The target is an MmcQ/YjbR family DNA-binding protein from Stomatobaculum longum, possibly a single domain of it.

Target sequence: MTRQELFVLAQQKYGTAPEYPWQDDNAVLRRKDNEKWYAVVLKVAASKLGLTETGEIELLNVKCDPVLLASLRTQAGYFPAYHMNKEKWLSVCLGAPALDAAIADLLALSYELTGPKKRG

The binder is a nanobody, numbered sequentially along its chain, and it starts as: QVQLQESGGGLVEAGGSLRLSCLGSGLINPNYGQGWFRQAPGKEREFVASIIWSRGLINYADSVKGRFTISRDNAKNTVYLQMSSLKPEDTAVYYCAGSPNRDYIVWGQGTQVTVSS

Co-folded model of the target and the binder:
């Protein structure tokens, strides 16, 4: 899934468009109702992730359930959250078609997790 | 406080089946992640299966896909792991996991599964 495909999905599902708070290509998706970030898209040098390839890769940061985060962060294409709380957020590579279904599910979960909480 | 209690482990021949149960005491929200992990001697705990029931979001480790099924019975506050076509490599202590407040994982005590060849 590319960054552009992700933004189309977010517009279709949540009516949100990317924002660029750092005046670069790094983007944020925010809920309209409470203004919380539910996704961050970052361009990161591959070397900063411990990878041997050159150039930049794109990461999607999403808020994640702690059980699901523990299950995914050791799997290929996933990383501890880049520049965010590693206990609440997960990074997933964009641009790998094999991850498209997982990215769609993770985006939906992050949107839910950033929603208004009910009194428990 | 939420507590998790596993049951259903035991000794089984290769090719056999077992069903593990994880009973939660206290409120476990079906919107939150629950799952099964396992640990063989000398190895790190590894992911087996997870579920977020309210979203129908289910994941399996590659090593168990097609053989194991995770499910939840909300009325009984119980998560199940149906294990089929068991292999000696599945021998481990199986742990139930839950996230009752989305801040941290609560672990059960573990149940031993031993698969003989």
């Amino acid at each position: 899934m590319t960054r552009q495909e992700l933004f189309v999905l977010a517009q279709q599902k949540y009516g949100t468009a990317p924002e660029y708070p750092w005046q670069d290509d790094n983007a944020v998706l925010r809920r309209k109702d409470n203004e919380k970030w539910y996704a961050v898209v970052l361009k990161v040098a591959a070397s900063k992730l411990g990878l041997t390839e050159t150039g930049e890769i794109e990461l999607l940061n999403v808020k994640c359930d702690p059980v699901l985060l523990a299950s995914l962060r050791t799997q290929a294409g996933y990383f501890p959250a880049y520049h965010m709380n590693k206990e609440k957020w997960l990074s997933v590579c964009l641009g790998a078609p094999a991850l498209d279904a997982a990215i769609a599910d993770l985006l939906a979960l992050s949107y839910e997790l950033t929603g208004p909480k009910k009194r428990g | 406080q939420v507590q998790l209690q596993e049951s259903g482990g035991g000794l089984v021949e290769a090719g056999g089946s077992l069903r593990l149960s994880c009973l939660g005491s206290g409120l476990i929200n079906p919107n939150y992640g629950q799952g099964w992990f396992r640990q063989a001697p000398g190895k790190e705990r590894e992911f087996v299966a997870s579920i977020i029931w309210s979203r129908g979001l289910i994941n399996y480790a590659d090593s168990v896909k097609g053989r194991f099924t995770i499910s939840r019975d909300n009325a009984k506050n119980t998560v199940y792991l149906q294990m089929s076509s068991l292999k000696p490599e599945d021998t481990a202590v199986y742990y139930c996991a839950g996230s009752p407040n989305r801040d941290y994982i609560v672990w059960g005590q573990g149940t031993q599964v031993t698969v003989s060849s």

The site spans two largely helical stretches of the target, Asp65 to Gln75 and Ala102 to Leu113, plus Lys88 in a loop. All structures and binding effects here are computed, not measured. Each candidate mutates the working design, the best nanobody so far.

Is the target predicted to be held more firmly after Leu57→Asn and Tyr104→Val? Leu57, in CDR2, rests against target Asp105, while Tyr104, in CDR3, grazes target Pro66. No, far less firmly. No reliable pose emerges. Losing nonpolar surface at position 57 may hurt, but either mutation could be responsible.

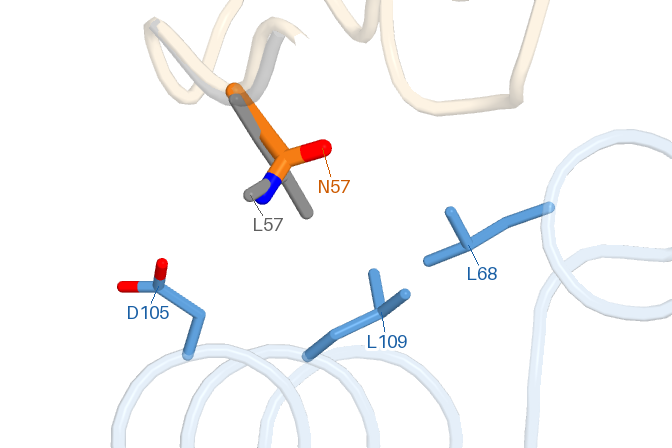
Leu57→Asn overlaid on the earlier pose near target Leu68, Asp105 and Leu109, with the old side chain gray, the new orange and the target blue. Here and below, any dashes link polar atoms that lie close in one sampled model; the text goes by what most predictions agree on, which may be fewer bonds.

Does the modelled binder attach better with Gly33→Leu, Ser50→Asn, Gly98→Leu and Ser99→Tyr? In CDR1, Gly33's backbone hydrogen-bonds to target Asp65. Ser99 meets target Pro66, while Ser50 and Gly98 skim target Val67. No, much less well, and its placement is uncertain. Enlarging four small residues at once plausibly crowds the interface.

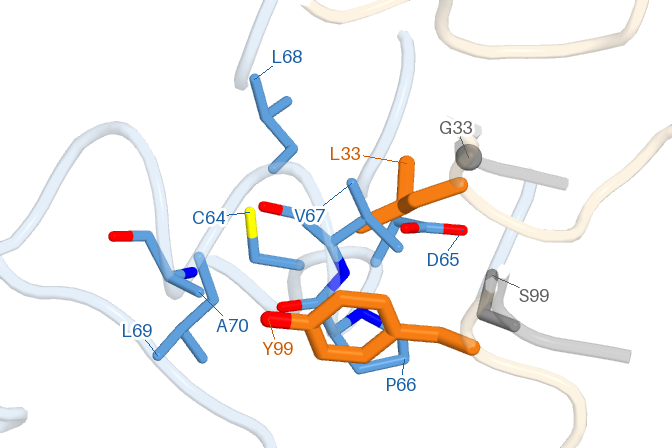
Gly33→Leu and Ser99→Tyr overlaid on the earlier pose, beside target Asp65 to Leu68.

Are Gln34→Tyr and Gly35→Phe, at CDR1 positions that only brush target Val67, likely to strengthen binding? No, they probably weaken it greatly. The model finds no convincing complex, perhaps because light contact here does not mean room for two rings.

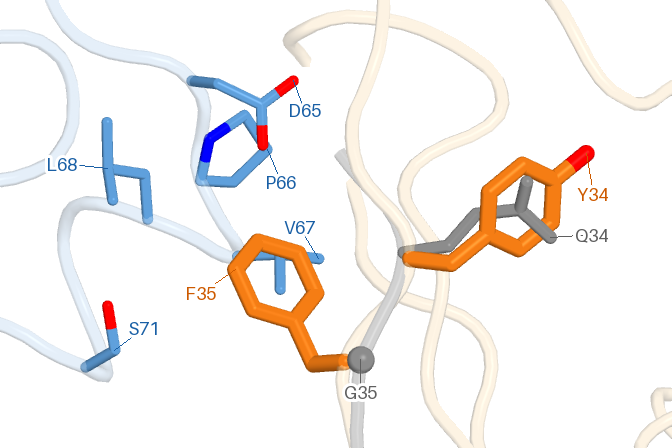
Gln34→Tyr and Gly35→Phe overlaid on the earlier pose, near target Val67, Leu68 and Ser71.

Gly33 bonds to target Asp65, and Ile105 in CDR3 covers target Pro66 and Val67. Do Gly33→His and Ile105→Met give a firmer predicted hold? No, a far looser one, without a dependable pose. Histidine may be too large to sit so close to the target, though methionine could contribute.

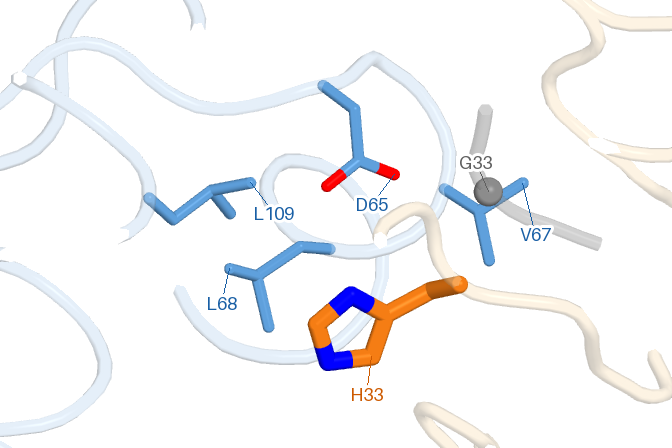
Gly33→His with target Asp65, Val67, Leu68 and Leu109.

Is attachment expected to improve with Asn31→Phe and Ser50→Gly? Asn31 has no steady partner, and Ser50 lightly touches target Val67, Leu68 and Ser71. No, it worsens sharply. The binder has no well-defined position, and these sparse contacts do not explain why.

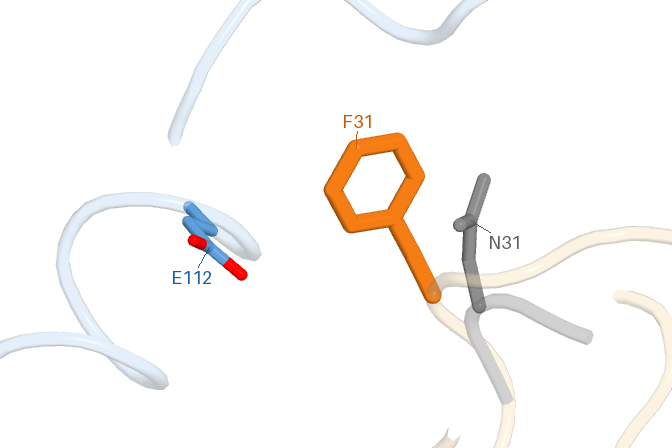
Asn31→Phe with target Glu112.

Gly33 has its backbone bond to target Asp65, and Arg102 in CDR3 lies against target Leu113. Are Gly33→Ala and Arg102→Lys likely to strengthen binding? Yes, likely, and this becomes the working design.

Ala33 keeps the bond and adds packing against target Val67 and Leu68, suggesting that a methyl group fills a small hydrophobic gap. Lys102 retains target Leu113 and makes a backbone hydrogen bond to target Lys88, although it nears the like charge of target Lys36. Binder Arg55 switches its salt bridge from target Glu112 to Asp105. Neither mutation can claim the gain alone.

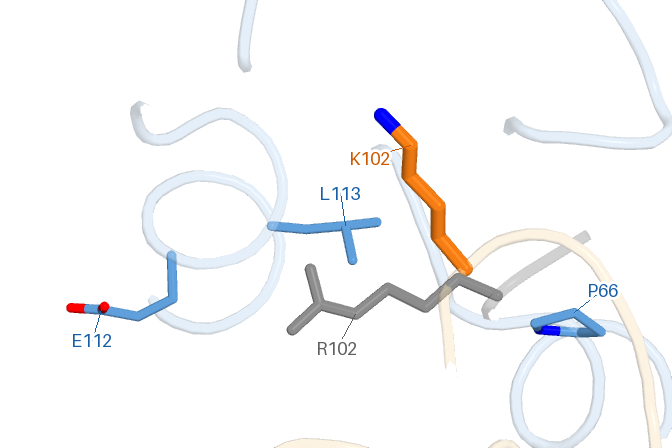
Arg102→Lys with target Pro66, Glu112 and Leu113.

Do Lys102→Arg and Tyr104→Asn tighten the predicted grip? Lys102 contacts target Lys88 and Leu113, and Tyr104 grazes target Pro66. No, it is about as firm, so neither is kept. Arg102 bonds to the backbone of target Leu113 and Gly115, Asn104 stays marginal, and some packing is lost elsewhere. Either basic residue seems acceptable at 102, hinting that Ala33 matters more.

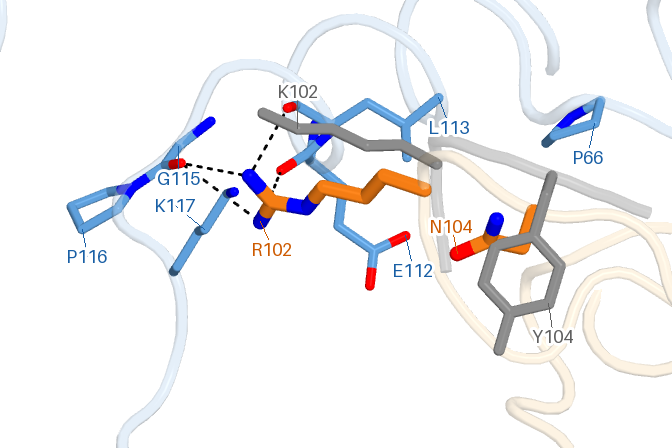
Lys102→Arg and Tyr104→Asn with target Pro66, Leu113, Gly115 and Lys117.

Tyr32 packs against target Asp65 and Leu113, while Gly98 skims target Val67. Does the computed binder attach better after Tyr32→Lys and Gly98→Phe? No, less well. Lys32 hardly reaches target Asp65 despite their opposite charges, and Phe98 still only skims. Packing is apparently surrendered for little return.

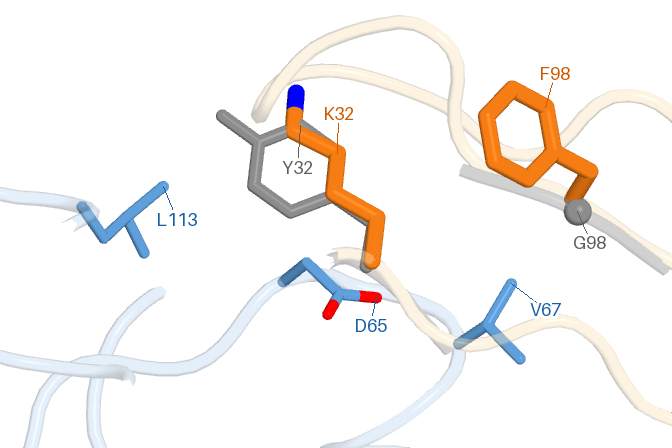
Tyr32→Lys and Gly98→Phe with target Asp65, Val67 and Leu113.

Are Ala33→Tyr, Ser99→Asp, Lys102→Met and Ile105→Tyr likely to strengthen binding? Ala33 and Ser99 now both hydrogen-bond to target Asp65, Lys102 meets target Lys88 and Leu113, and Ile105 covers target Pro66 and Val67. No, they probably weaken it severely, leaving no credible pose. Asp99 would face another negative charge, and Tyr33 may not fit.

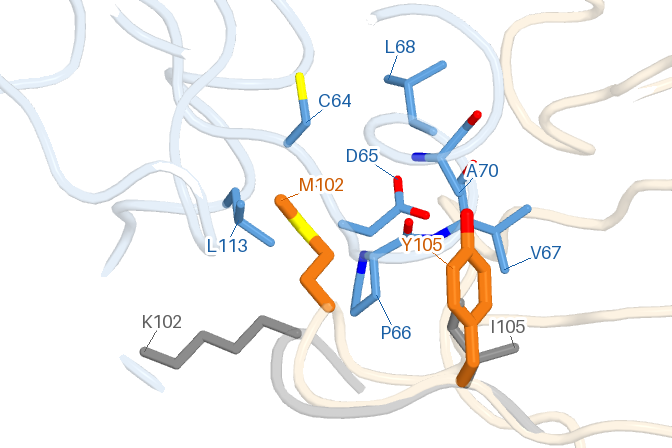
Lys102→Met and Ile105→Tyr overlaid on the earlier pose, near target Pro66, Val67 and Leu113.

Leu57 now only brushes target Asp105 and Leu109, while Ile105 still covers target Pro66 and Val67. Is the target held more firmly in the model with Leu57→Met and Ile105→Ala? Yes, more firmly, and both carry forward.

Met57 reaches target Leu106, a hydrophobic partner suited to its long, flexible side chain. Ala105 gives up most of its contact, but binder Ala97 gains packing on target Val67, as does Phe37 on target Ser71. Trimming one spot while extending another may let the surfaces settle together.

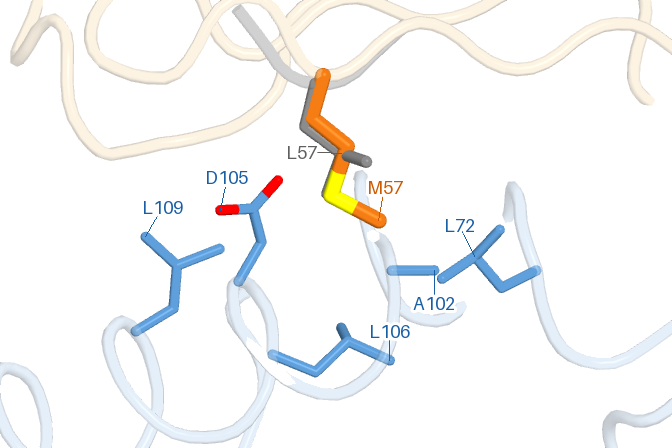
Leu57→Met with target Leu72, Asp105, Leu106 and Leu109.

Do Asn31→Ser, Tyr32→Leu, Ile52→Val and Trp53→Ala improve predicted attachment? Asn31 hydrogen-bonds to target Glu112, and Tyr32 meets target Asp65 and Leu113. In CDR2, Ile52 sits against target Leu68 and Leu109, while Trp53 has no lasting contact. Yes, it attaches better, and all four join the working design.

Ser31 and Val52 preserve their predecessors' contacts, Leu32 keeps only target Asp65, and Ala53 remains unengaged. Binder Lys102 loses its packing on target Leu113. The contacts do not explain the gain, though smaller side chains may ease the loops' fit.

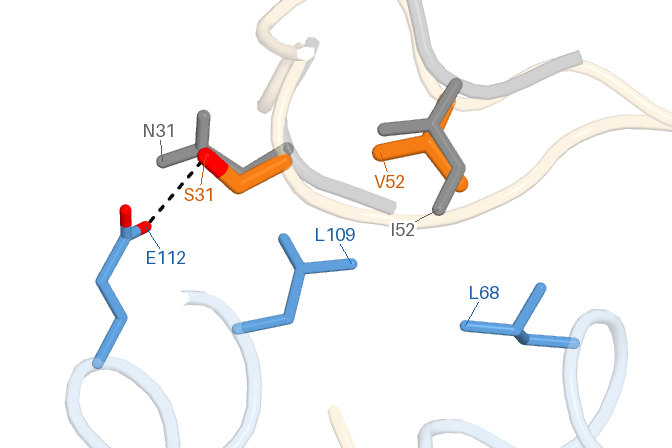
Asn31→Ser and Ile52→Val with target Leu68, Leu109 and Glu112.

Gly35 grazes target Val67, while Arg55 forms a salt bridge with target Asp105 and lies along target Leu109. Are Gly35→Arg and Arg55→Gly likely to strengthen binding? No, they probably weaken it drastically, and no trustworthy pose remains. Plausible causes are the missing salt bridge and a bulky charge beside a nonpolar residue.

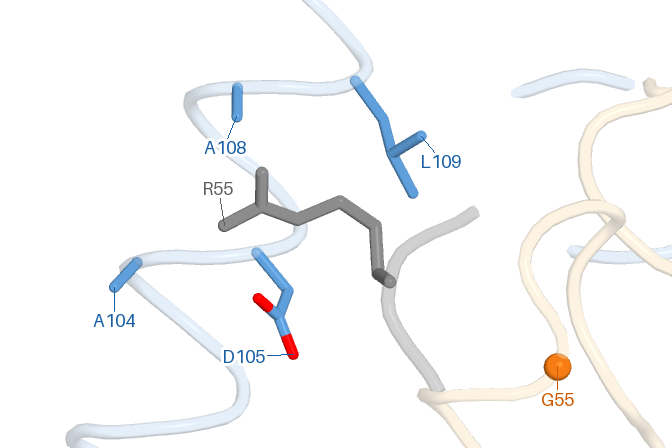
Arg55→Gly overlaid on the earlier pose, near target Asp105, Ala108 and Leu109.

Is the predicted hold firmer with the reversions Ser31→Asn and Leu32→Tyr? Ser31 bonds to target Glu112, and Leu32 rests on target Asp65. No, about as firm, so the working design stands. Tyr32 and Lys102 regain target Leu113, but Asn31 lacks the hydrogen bond and Val52 slips off target Leu68. This suggests that the previous gain owes more to Val52, Ala53 or both.

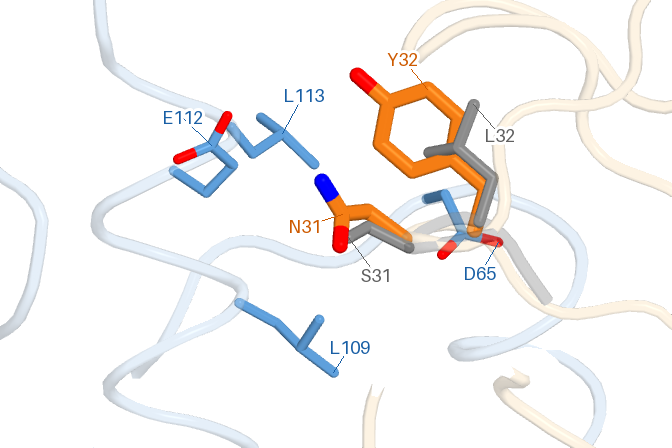
Ser31→Asn and Leu32→Tyr with target Asp65, Leu109, Glu112 and Leu113.

Arg55 pairs with target Asp105, while Lys102 sits near the like charge of target Lys88. Does the modelled binder attach better after Arg55→Met and Lys102→Asn? No, less well. Asn102 removes that repulsion and gains hydrogen bonds involving target Asp65 and Lys88. Met55 keeps the packing but cannot form the salt bridge, which is the likelier cost. Binder Tyr60 also loses its backbone bond to target Gln75.

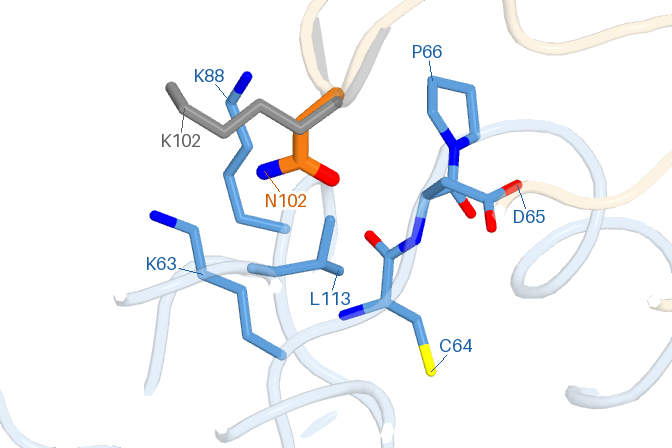
Lys102→Asn with target Asp65, Lys88 and Leu113.

Are Ser50→Arg, Gly98→Gln, Ser99→Thr and Tyr104→Leu likely to strengthen binding? Ser99 hydrogen-bonds to target Asp65 and the backbone of target Val67, while the others just skim target Ser71, Val67 and Pro66, respectively. No, they probably weaken it greatly, with the pose left unresolved. Threonine keeps a hydroxyl, but its extra methyl, or the long Arg50, may crowd the interface.

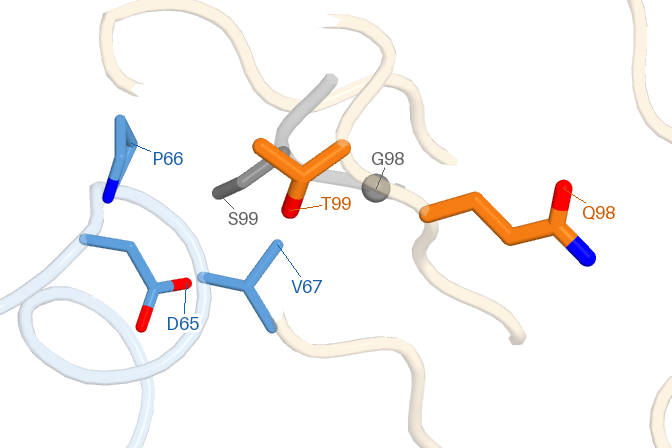
Gly98→Gln and Ser99→Thr with target Asp65, Pro66 and Val67.

Do Ser31→Ile, Leu32→Phe, Val52→Met and Asp103→Tyr secure the target more firmly in the prediction? The old residues bond to target Glu112, touch target Asp65, pack against target Leu68 and Leu109, and form a salt bridge with target Lys88, respectively. No, less firmly. Phe32 adds target Leu113, but Ile31 loses the hydrogen bond, Met52 misses target Leu68, and Tyr103 forfeits the salt bridge. Added bulk seems a poor substitute for those interactions.

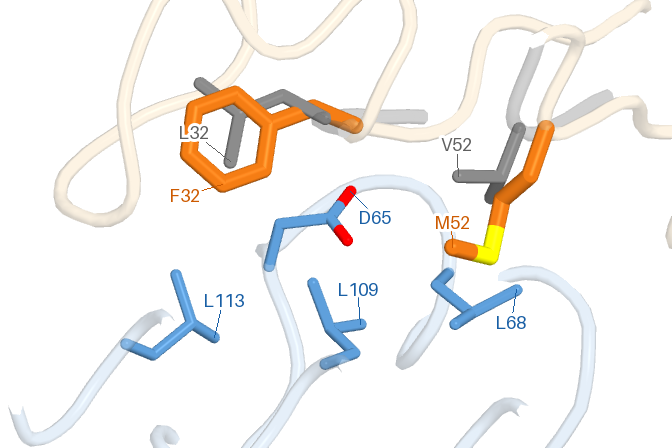
Leu32→Phe and Val52→Met with target Asp65, Leu68, Leu109 and Leu113.

Ala33 nestles against target Val67 and Leu68, and Lys102 neighbors target Lys88. Is attachment expected to improve with Ala33→Tyr and Lys102→Tyr? No, it is far poorer, and the model cannot place the binder reliably. A ring probably overfills the space at 33, whatever Tyr102 does.

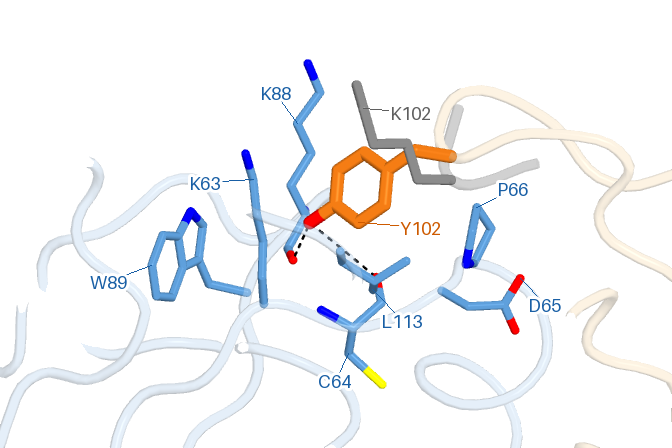
Lys102→Tyr with target Asp65, Pro66, Lys88 and Leu113.

Are Arg55→Gly, Gly98→Ala, Asp103→Gln and Ala105→Tyr likely to strengthen binding? Arg55 and Asp103 pair with target Asp105 and Lys88, while Gly98 and Ala105 brush target Val67. No, they probably weaken it sharply. No convincing pose forms, plausibly because both salt bridges are removed together.

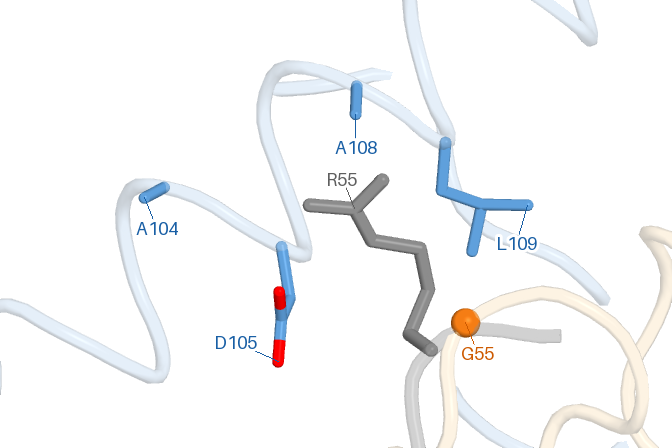
Arg55→Gly with target Asp105, Ala108 and Leu109.

Ala33 touches target Asp65, Val67 and Leu68, and Gln34 grazes target Val67. Do Ala33→Tyr and Gln34→Met give a firmer computed hold? No, a much looser one, with no dependable pose. Every candidate with something larger than alanine at 33 fares this way, which points to crowding, although each carries other mutations.

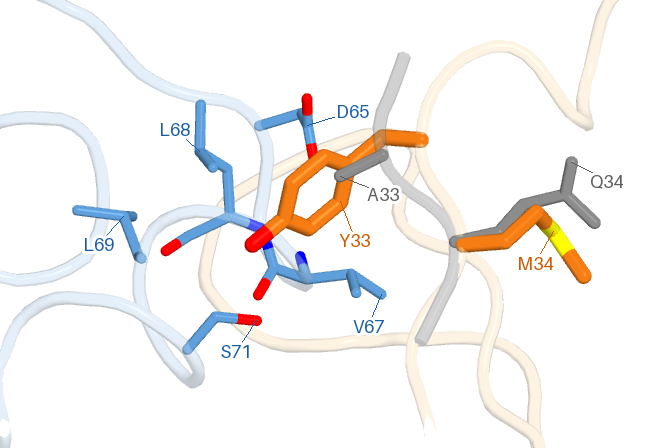
Ala33→Tyr and Gln34→Met overlaid on the earlier pose, near target Asp65, Val67 and Leu68.

The best design overall carries Asn31→Ser, Tyr32→Leu, Gly33→Ala, Ile52→Val, Trp53→Ala, Leu57→Met, Arg102→Lys and Ile105→Ala. It is predicted to bind far better than the start, with a confidently modelled interface.

Final sequence: QVQLQESGGGLVEAGGSLRLSCLGSGLINPSLAQGWFRQAPGKEREFVASIVASRGMINYADSVKGRFTISRDNAKNTVYLQMSSLKPEDTAVYYCAGSPNKDYAVWGQGTQVTVSS

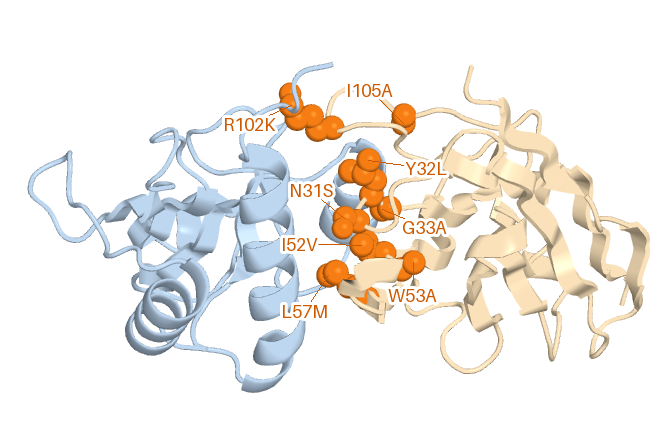
The whole final complex, with the target pale blue, the binder pale orange and side chains that differ from the start as orange spheres.

What does this target want from a binder? The predictions favor small residues around target Asp65, Val67 and Leu68: alanine at binder position 33 and serine at 99, each combining hydrogen bonding with close packing. They favor nonpolar side chains along the helices, with Val52 against target Leu68 and Leu109, Met57 against target Leu106, and framework Phe37 and Phe47 over target Ala70 and Ser71. They also favor two salt bridges, from Arg55 to target Asp105 and from Asp103 to target Lys88. Positions 31, 32, 102 and 104 appear more forgiving.

The predictions argue against removing either salt bridge, placing large side chains at 33 or 35, and replacing Gln34, Ser50 or Ser99. Because mutations always arrive in groups, these preferences remain inferences about the individual positions.